User: The target is a Campylobacter phytanoyl-CoA dioxygenase: MRKIRELLAKSLFRLASTDYQTQYIDNSTIYEYVVPEDLIEEVANFCREAQLDCFKNNFSERELEFANILRNKILNLPNGDIYGTNIWAELKIDAEKFLNILGYQIKDFDYSTIDNIDRNELGK

The starting design is a 64-residue minibinder: GISESKLTKPEAEKVAAKYQRGKLAAEMDALARAIAATSSPDEKRLYQFLYNMALSRYERFARQ

Modelled complex:
């Protein structure tokens, strides 16, 4: 099940990429915009799902350890808007590190879409 | 963002939320069909998780 790895990587890309966030948060349109809280929530959710017995064999022990660390950081964030703060900058760095550990780079991703699902892969 | 529009900021956010709900509803529809069509328990579990995340986002936009 390599799909879970790709979905986690996409969520990490969106949290790590300044260009993605510039387009969909800072310069958003009424038709295409991203709420910053959704980026951190999605990463935390995929990190949790990676630990499940049905998915954990898709990841190394190092990858699962990083997923647990990052999820715990997100769960312990202060209340309120952290976008643009030093806390957010640290999360971006952590997300990029994890993305690289999974074998991806920011440049590997197309940010012309914000959807989590490749509808072509789900069939017609 | 919305300075090119004649809408006030609250009105623009309401229009944007409506578009997001529509996209999320379509995503949920596709995931429901995928869940029904797949025989793999692991794929069903993944699609159910994606569906639940889309539903959670849909509900947040419905408040607007």
């Amino acid at each position: 099940m390599r799909k879970i790895r790709e979905l986690l990587a996409k969520s990490l890309f969106r949290l790590a990429s300044t260009d993605y966030q510039t387009q969909y948060i800072d310069n958003s349109t009424i038709y295409e915009y991203v709420v910053p809280e959704d980026l951190i929530e999605e990463v935390a959710n995929f990190c949790r799902e990676a630990q499940l017995d049905c998915f954990k064999n898709n990841f190394s022990e190092r990858e699962l350890e990083f997923a647990n660390i990052l999820r715990n950081k997100i769960l312990n964030l202060p209340n309120g808007d952290i976008y643009g703060t030093n806390i957010w900058a640290e999360l971006k760095i952590d997300a990029e590190k994890f993305l690289n550990i999974l074998g991806y780079q920011i440049k590997d991703f197309d940010y012309s879409t914000i959807d989590n699902i490749d509808r072509n892969e789900l069939g017609k | 963002g919305i300075s090119e529009s004649k809408l006030t900021k609250p009105e623009a956010e309401k229009v944007a939320a409506k578009y997001q709900r529509g996209k999320l509803a379509a995503e949920m529809d596709a995931l429901a069909r995928a869940i029904a069509a797949t025989s793999s328990p692991d794929e069903k579990r993944l699609y159910q998780f994606l569906y639940n995340m889309a539903l959670s986002r849909y509900e947040r936009f419905a408040r607007q």

How does it sit?

Reply: Every structure and binding outcome here is computed, not measured. Binder helix 1 rests against the target loop carrying I30, Y31 and Y33. On helix 2, L46, F49 and L50 cover a hydrophobic patch around target L7, F46 and F55, while binder R57 and R60 face the acidic target residues D38, E41 and E42.

User: True or false: in the first trial, L31Y/R57K/R60Y changes binding very little.

Reply: True, by prediction, so the start remains the current lead. K57 keeps the salt bridge to target E42 but not D38, and Y60 gives up those to target D38 and E41. New packing, including binder F61 against target V35, may compensate.

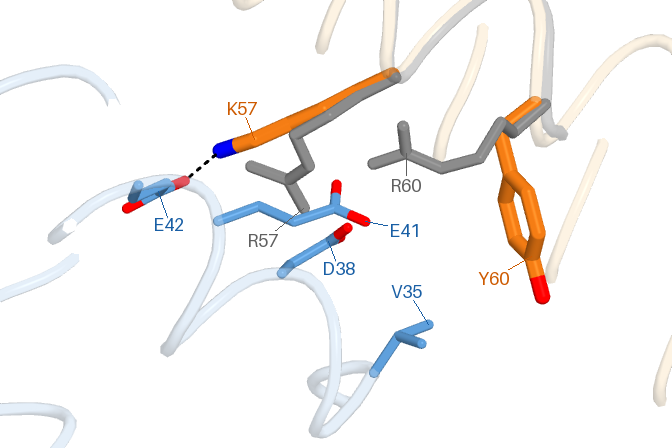
R57K and R60Y near target D38, E41 and E42, with old side chains gray, new ones orange and target residues blue. These views use one predicted model apiece and draw its polar contacts as dashes; the text follows the consensus of the predictions, so the two can differ.

User: Would Y19F/M53R/R57M help or hurt the interaction?

Reply: It is predicted to hurt. F19 still meets target Y31, but M57 loses the salt bridges to target D38 and E42. R53 pairs with target E42 instead, at the price of leaving target F46 and approaching the target's positive R14.

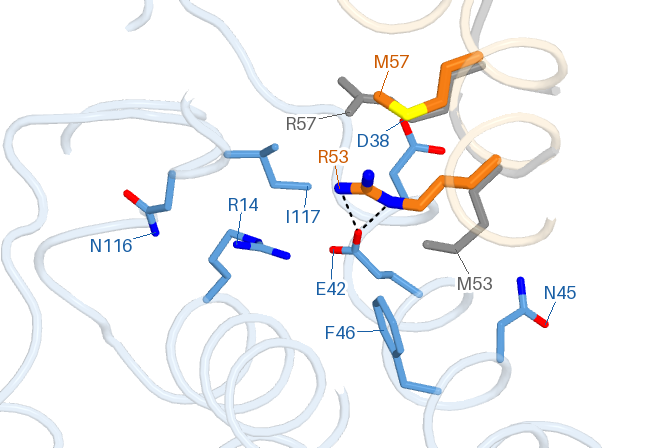
M53R and R57M near target R14, D38, E42 and F46.

User: Would you expect E27D/L46R/F49K to destabilise the complex?

Reply: Yes, severe destabilisation is expected, and no reliable pose emerges. L46 and F49 cover target L7, F46 and F55 in the lead, so burying charges there is plausibly costly.

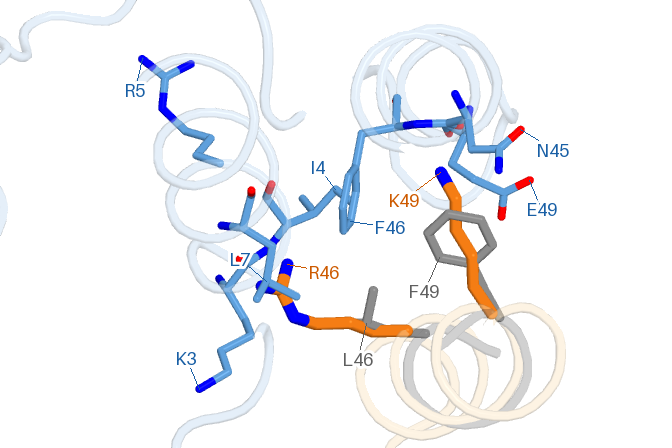
L46R and F49K laid onto the earlier design's pose, near target K3, L7 and F46.

User: How does D42Q/R45A/R57N change affinity?

Reply: It lowers predicted affinity. Q42 gains a hydrogen bond to the backbone of target C54, but A45 loses the salt bridge to target E49, and N57 those to target D38 and E42. The lost charge pairing probably outweighs the gain.

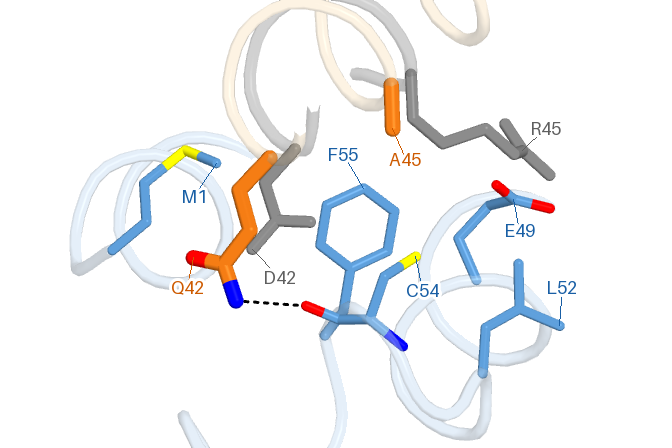
D42Q and R45A near target E49, C54 and F55.

User: What's the verdict on Y19I/A34L/M53L?

Reply: Favourable: modelled binding improves, and this becomes the current lead. I19 reaches target I30 as well as Y31, L53 keeps methionine's contacts with target N45 and F46, and L34 only grazes target L122. Binder E4 and K23 gain hydrogen bonds to the target loop's backbone. A closer fit there may help, though no mutation is tested alone.

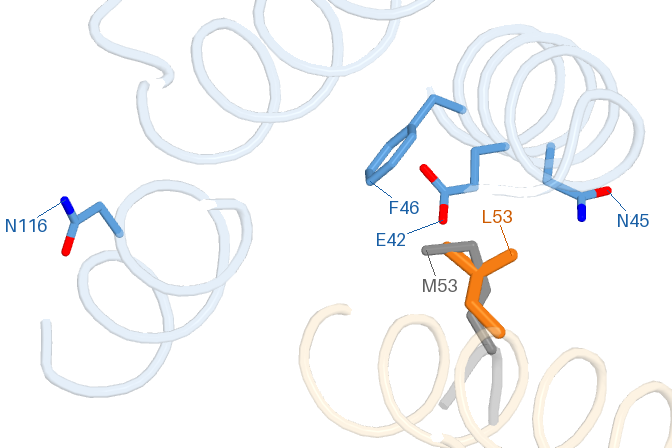
M53L near target N45 and F46.

User: How would you characterise the impact of L31F/Y47V/F49L on the bound state?

Reply: The modelled bound state is destabilised. F31 lets go of target L122, and position 47 has no stable contact either way. L49 keeps phenylalanine's partners, but neighbouring L50 loses target L7 and F46, suggesting looser hydrophobic packing.

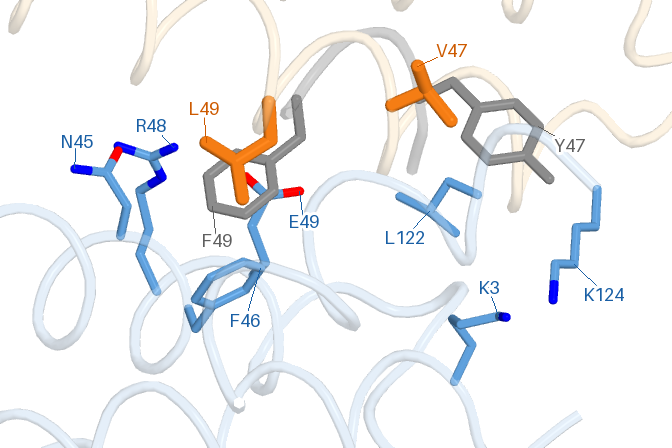
F49L and Y47V near target N45, F46 and L122.

User: True or false: D42P/L50I/R60L makes little difference to binding.

Reply: False; predicted binding deteriorates sharply. I50 holds target L7 but loses target F46, L60 cannot pair with target D38 and E41, and P42 stays peripheral. Losing R60 is tolerated in the first trial, so that alone may not explain the drop.

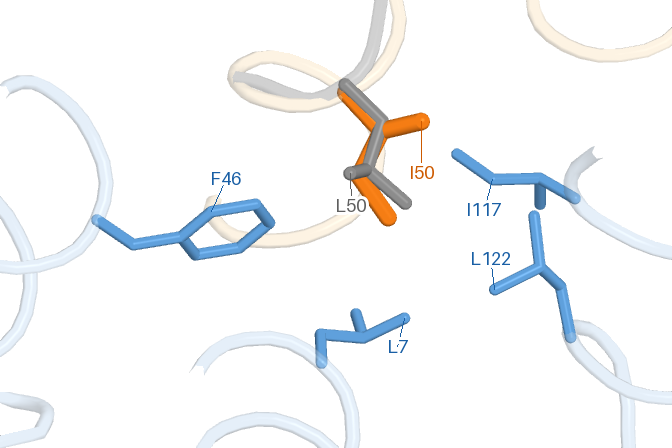
L50I near target L7 and F46.

User: Does A16W/L31M/R57N help or hurt?

Reply: It hurts badly in the prediction, leaving no dependable pose. Tryptophan may crowd A16's place against target I30 and Y33, while asparagine removes the charge that pairs with target D38 and E42.

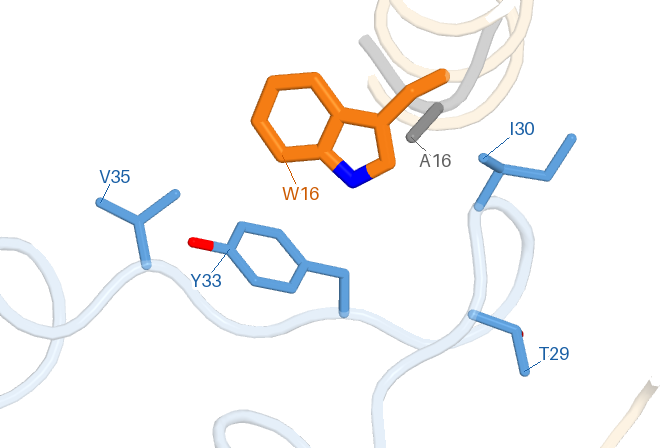
A16W near target I30 and Y33.

User: Should A16S/F49R/F61L destabilise the complex?

Reply: Yes, the computed loss is large, and the binder's placement is uncertain. In the lead, F49 lies against target F46, and A16 and F61 against target Y33. More polar or less extensive surfaces plausibly suit those rings poorly.

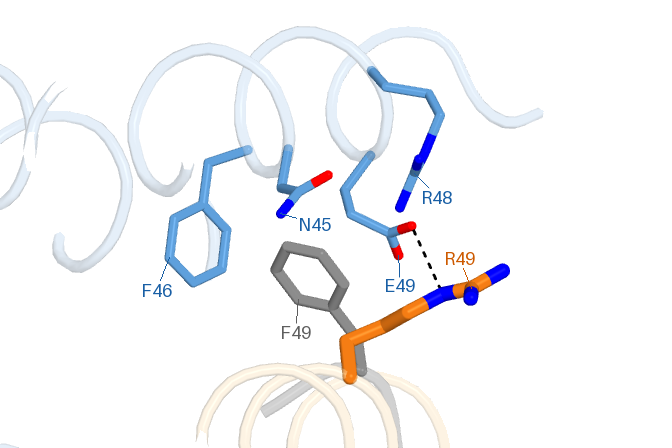
F49R near target F46, R48 and E49.

User: What does G1H/R45F/R57N do to affinity?

Reply: Predicted affinity falls steeply, with no trustworthy pose to inspect. G1 is marginal in the lead, so the likelier cause is removing the arginines that pair with target E49, D38 and E42.

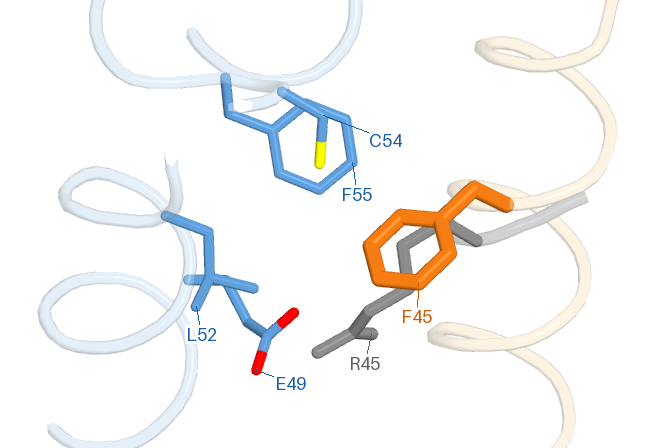
R45F near target E49 and F55.

User: What's the verdict on I2P/K23R/S56N?

Reply: Favourable: predicted binding improves, making this the current lead. P2 sits against target S28, T29 and Y33, and the backbone hydrogen bond to target S28 now comes from binder S3. Proline may stiffen this end of the binder. R23 retains lysine's bond to the backbone of target Y31, despite nearing target R119, while N56 loses serine's bond to target E41.

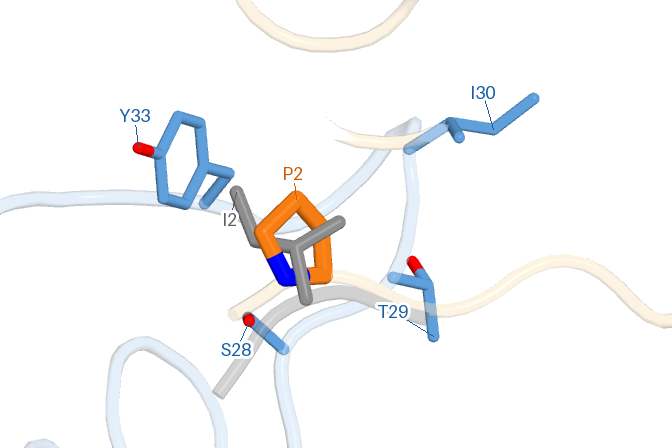
I2P near target S28, T29 and Y33.

User: How does N56S/R57K/Q64I affect the bound state?

Reply: It is predicted to be stabilised, and this variant takes over as the current lead. S56 restores the hydrogen bond to target E41, position 57 switches its salt bridge from target D38 to E42, and I64 replaces a hydrogen bond to target Y33 with packing. Binder Q20 also bonds to the backbone of target Y31, although P2 loses its packing. The credit cannot be divided.

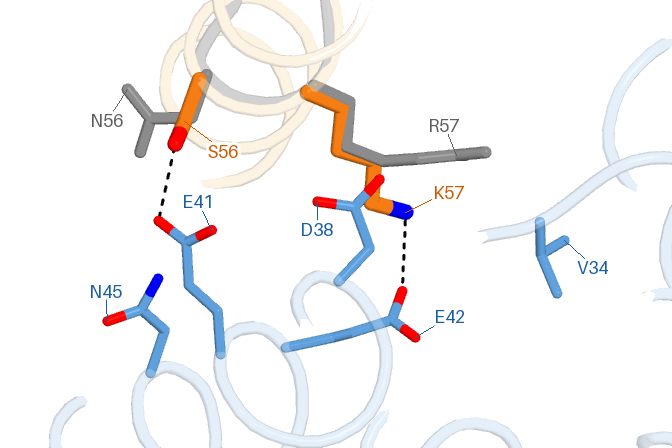
R57K and N56S near target D38, E41 and E42.

User: True or false: Q20N/L46R/R60N leaves binding much as it is.

Reply: False; computed binding is far weaker, and no pose is convincing. Arginine again puts charge where L46 covers target L7 and F55. N60 cannot form salt bridges with target D38 and E41, and N20 may be too short to reach target Y31.

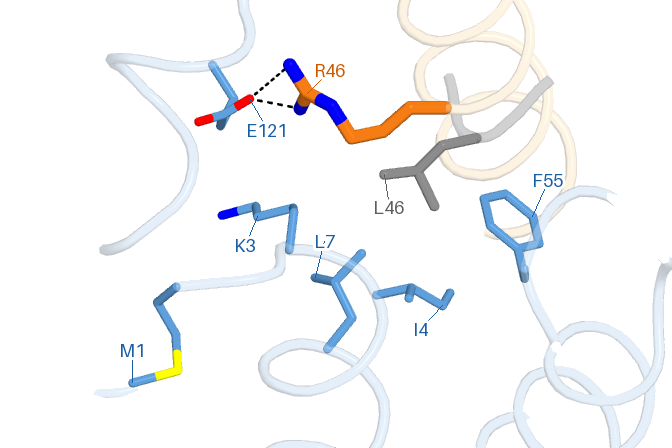
L46R near target K3, L7 and F55.

User: Would A12L/E13L/A16I help or hurt?

Reply: It is expected to hurt greatly. L12 still only brushes target I30, and L13 mostly withdraws from target Y33. I16 keeps alanine's partners, but binder Q20 and S56 lose their hydrogen bonds, so added bulk may shift the binder.

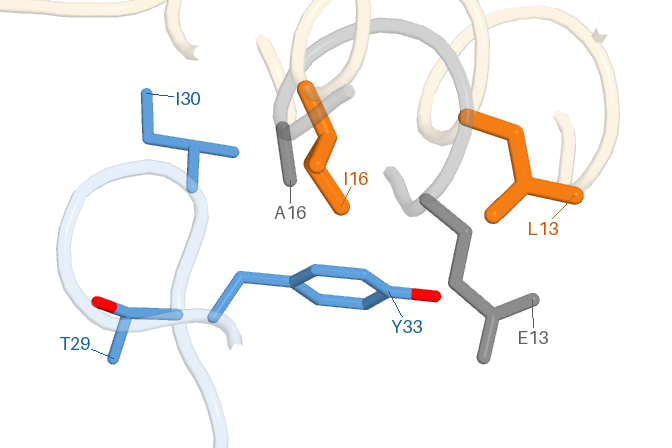
A16I and E13L near target I30 and Y33.

User: Would you expect V15Y/A16Q/A17L to destabilise the complex?

Reply: Yes, strongly, according to the prediction. Y15 and L17 keep their predecessors' contacts, and Q16 adds a hydrogen bond to the backbone of target T29. Yet the bonds from binder Q20 and S56 vanish again, consistent with larger residues disturbing the fit.

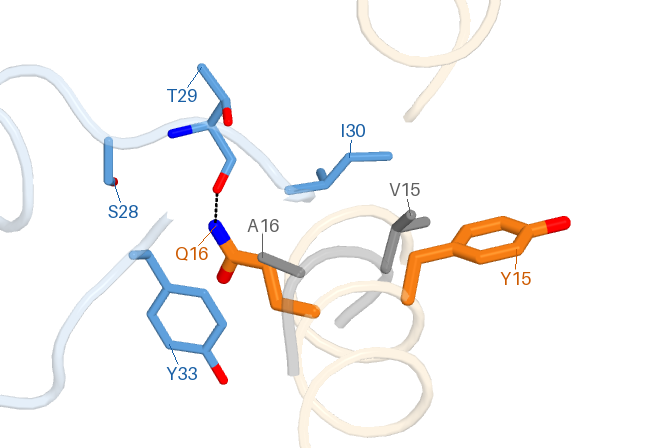
A16Q and V15Y near target T29, I30 and Y33.

User: How does E13I/A16W/L46M change affinity?

Reply: Modelled affinity drops. I13 leaves target Y33, and M46 trades target M1 for I4. W16 adds target V35 and a bond to the backbone of target Y33, but binder E4, V15 and I19 all lose target I30. The large ring seems to fit only by displacing its neighbours.

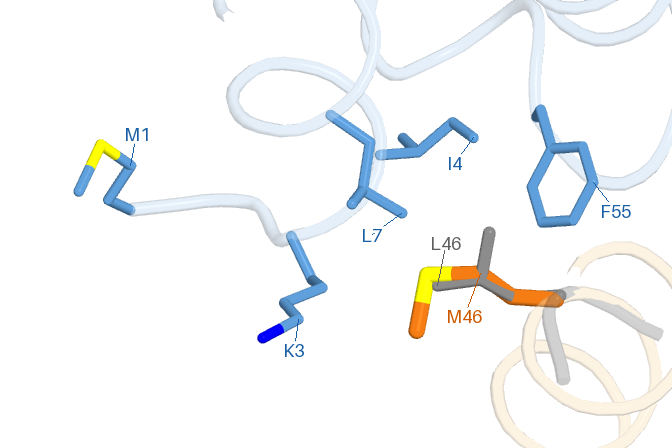
L46M near target M1, I4, L7 and F55.

User: And the verdict on I19Y/D42F/F49Q?

Reply: Unfavourable, with much weaker predicted binding. Q49 hydrogen-bonds to target R48 but abandons target N45 and F46, and Y19 loses target I30. Closer packing of F42 against target M1, C54 and F55 apparently cannot make up for that.

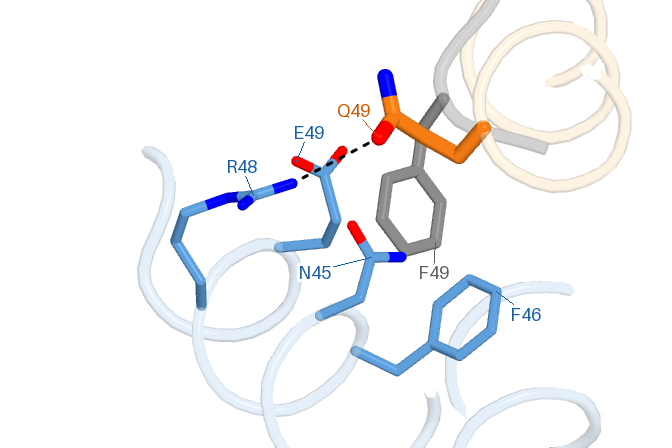
F49Q near target N45, F46 and R48.

User: How would you characterise the impact of E27L/K57R/F61Y?

Reply: Computed stability is essentially unaltered, so the current lead stays. R57 adds a salt bridge and Y61 a hydrogen bond, both to target D38, while L27 eases away from target L122. The contacts do not explain why the additions bring no gain.

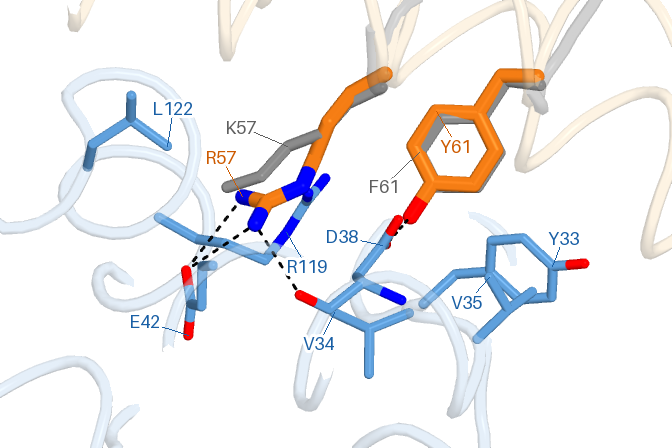
K57R and F61Y near target Y33, D38 and E42.

User: Which design ranks best overall?

Reply: The one carrying I2P/Y19I/K23R/A34L/M53L/R57K/Q64I, predicted to bind far better than the start, with a confidently modelled interface: GPSESKLTKPEAEKVAAKIQRGRLAAEMDALARLIAATSSPDEKRLYQFLYNLALSKYERFARI

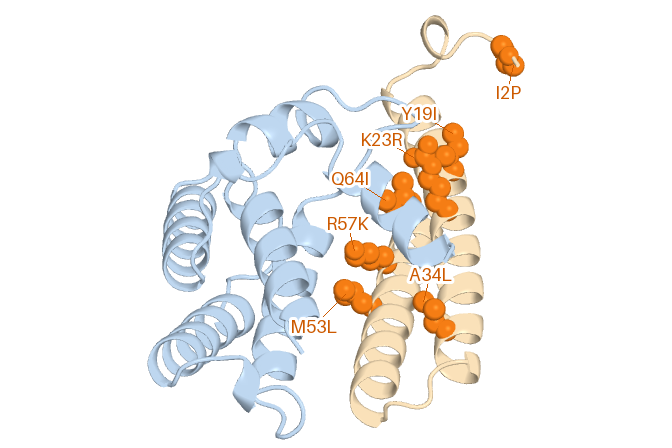
The final complex, with the target pale blue, the binder pale orange and side chains that differ from the start as orange spheres.

User: What does this target want from a binder?

Reply: Mutations come in groups here, so each preference is an inference. The predictions favour hydrophobic L46, F49, L50 and L53 over the patch formed by target L7, F46 and F55. Around it, they favour complementary polar groups: R45 for target E49, lysine or arginine at 57 for target D38 or E42, and S56 for target E41. R60 also pairs with that acidic stretch, though one variant tolerates its loss.

At the target loop of I30, Y31 and Y33, they favour a small alanine at binder position 16, nonpolar packing from I19, F61 and I64, and hydrogen bonds from Q20 and R23 to the target backbone. They disfavour bulk at 16, charge at 46 or 49, replacing the ring at 49, and neutral side chains at 45 or 57.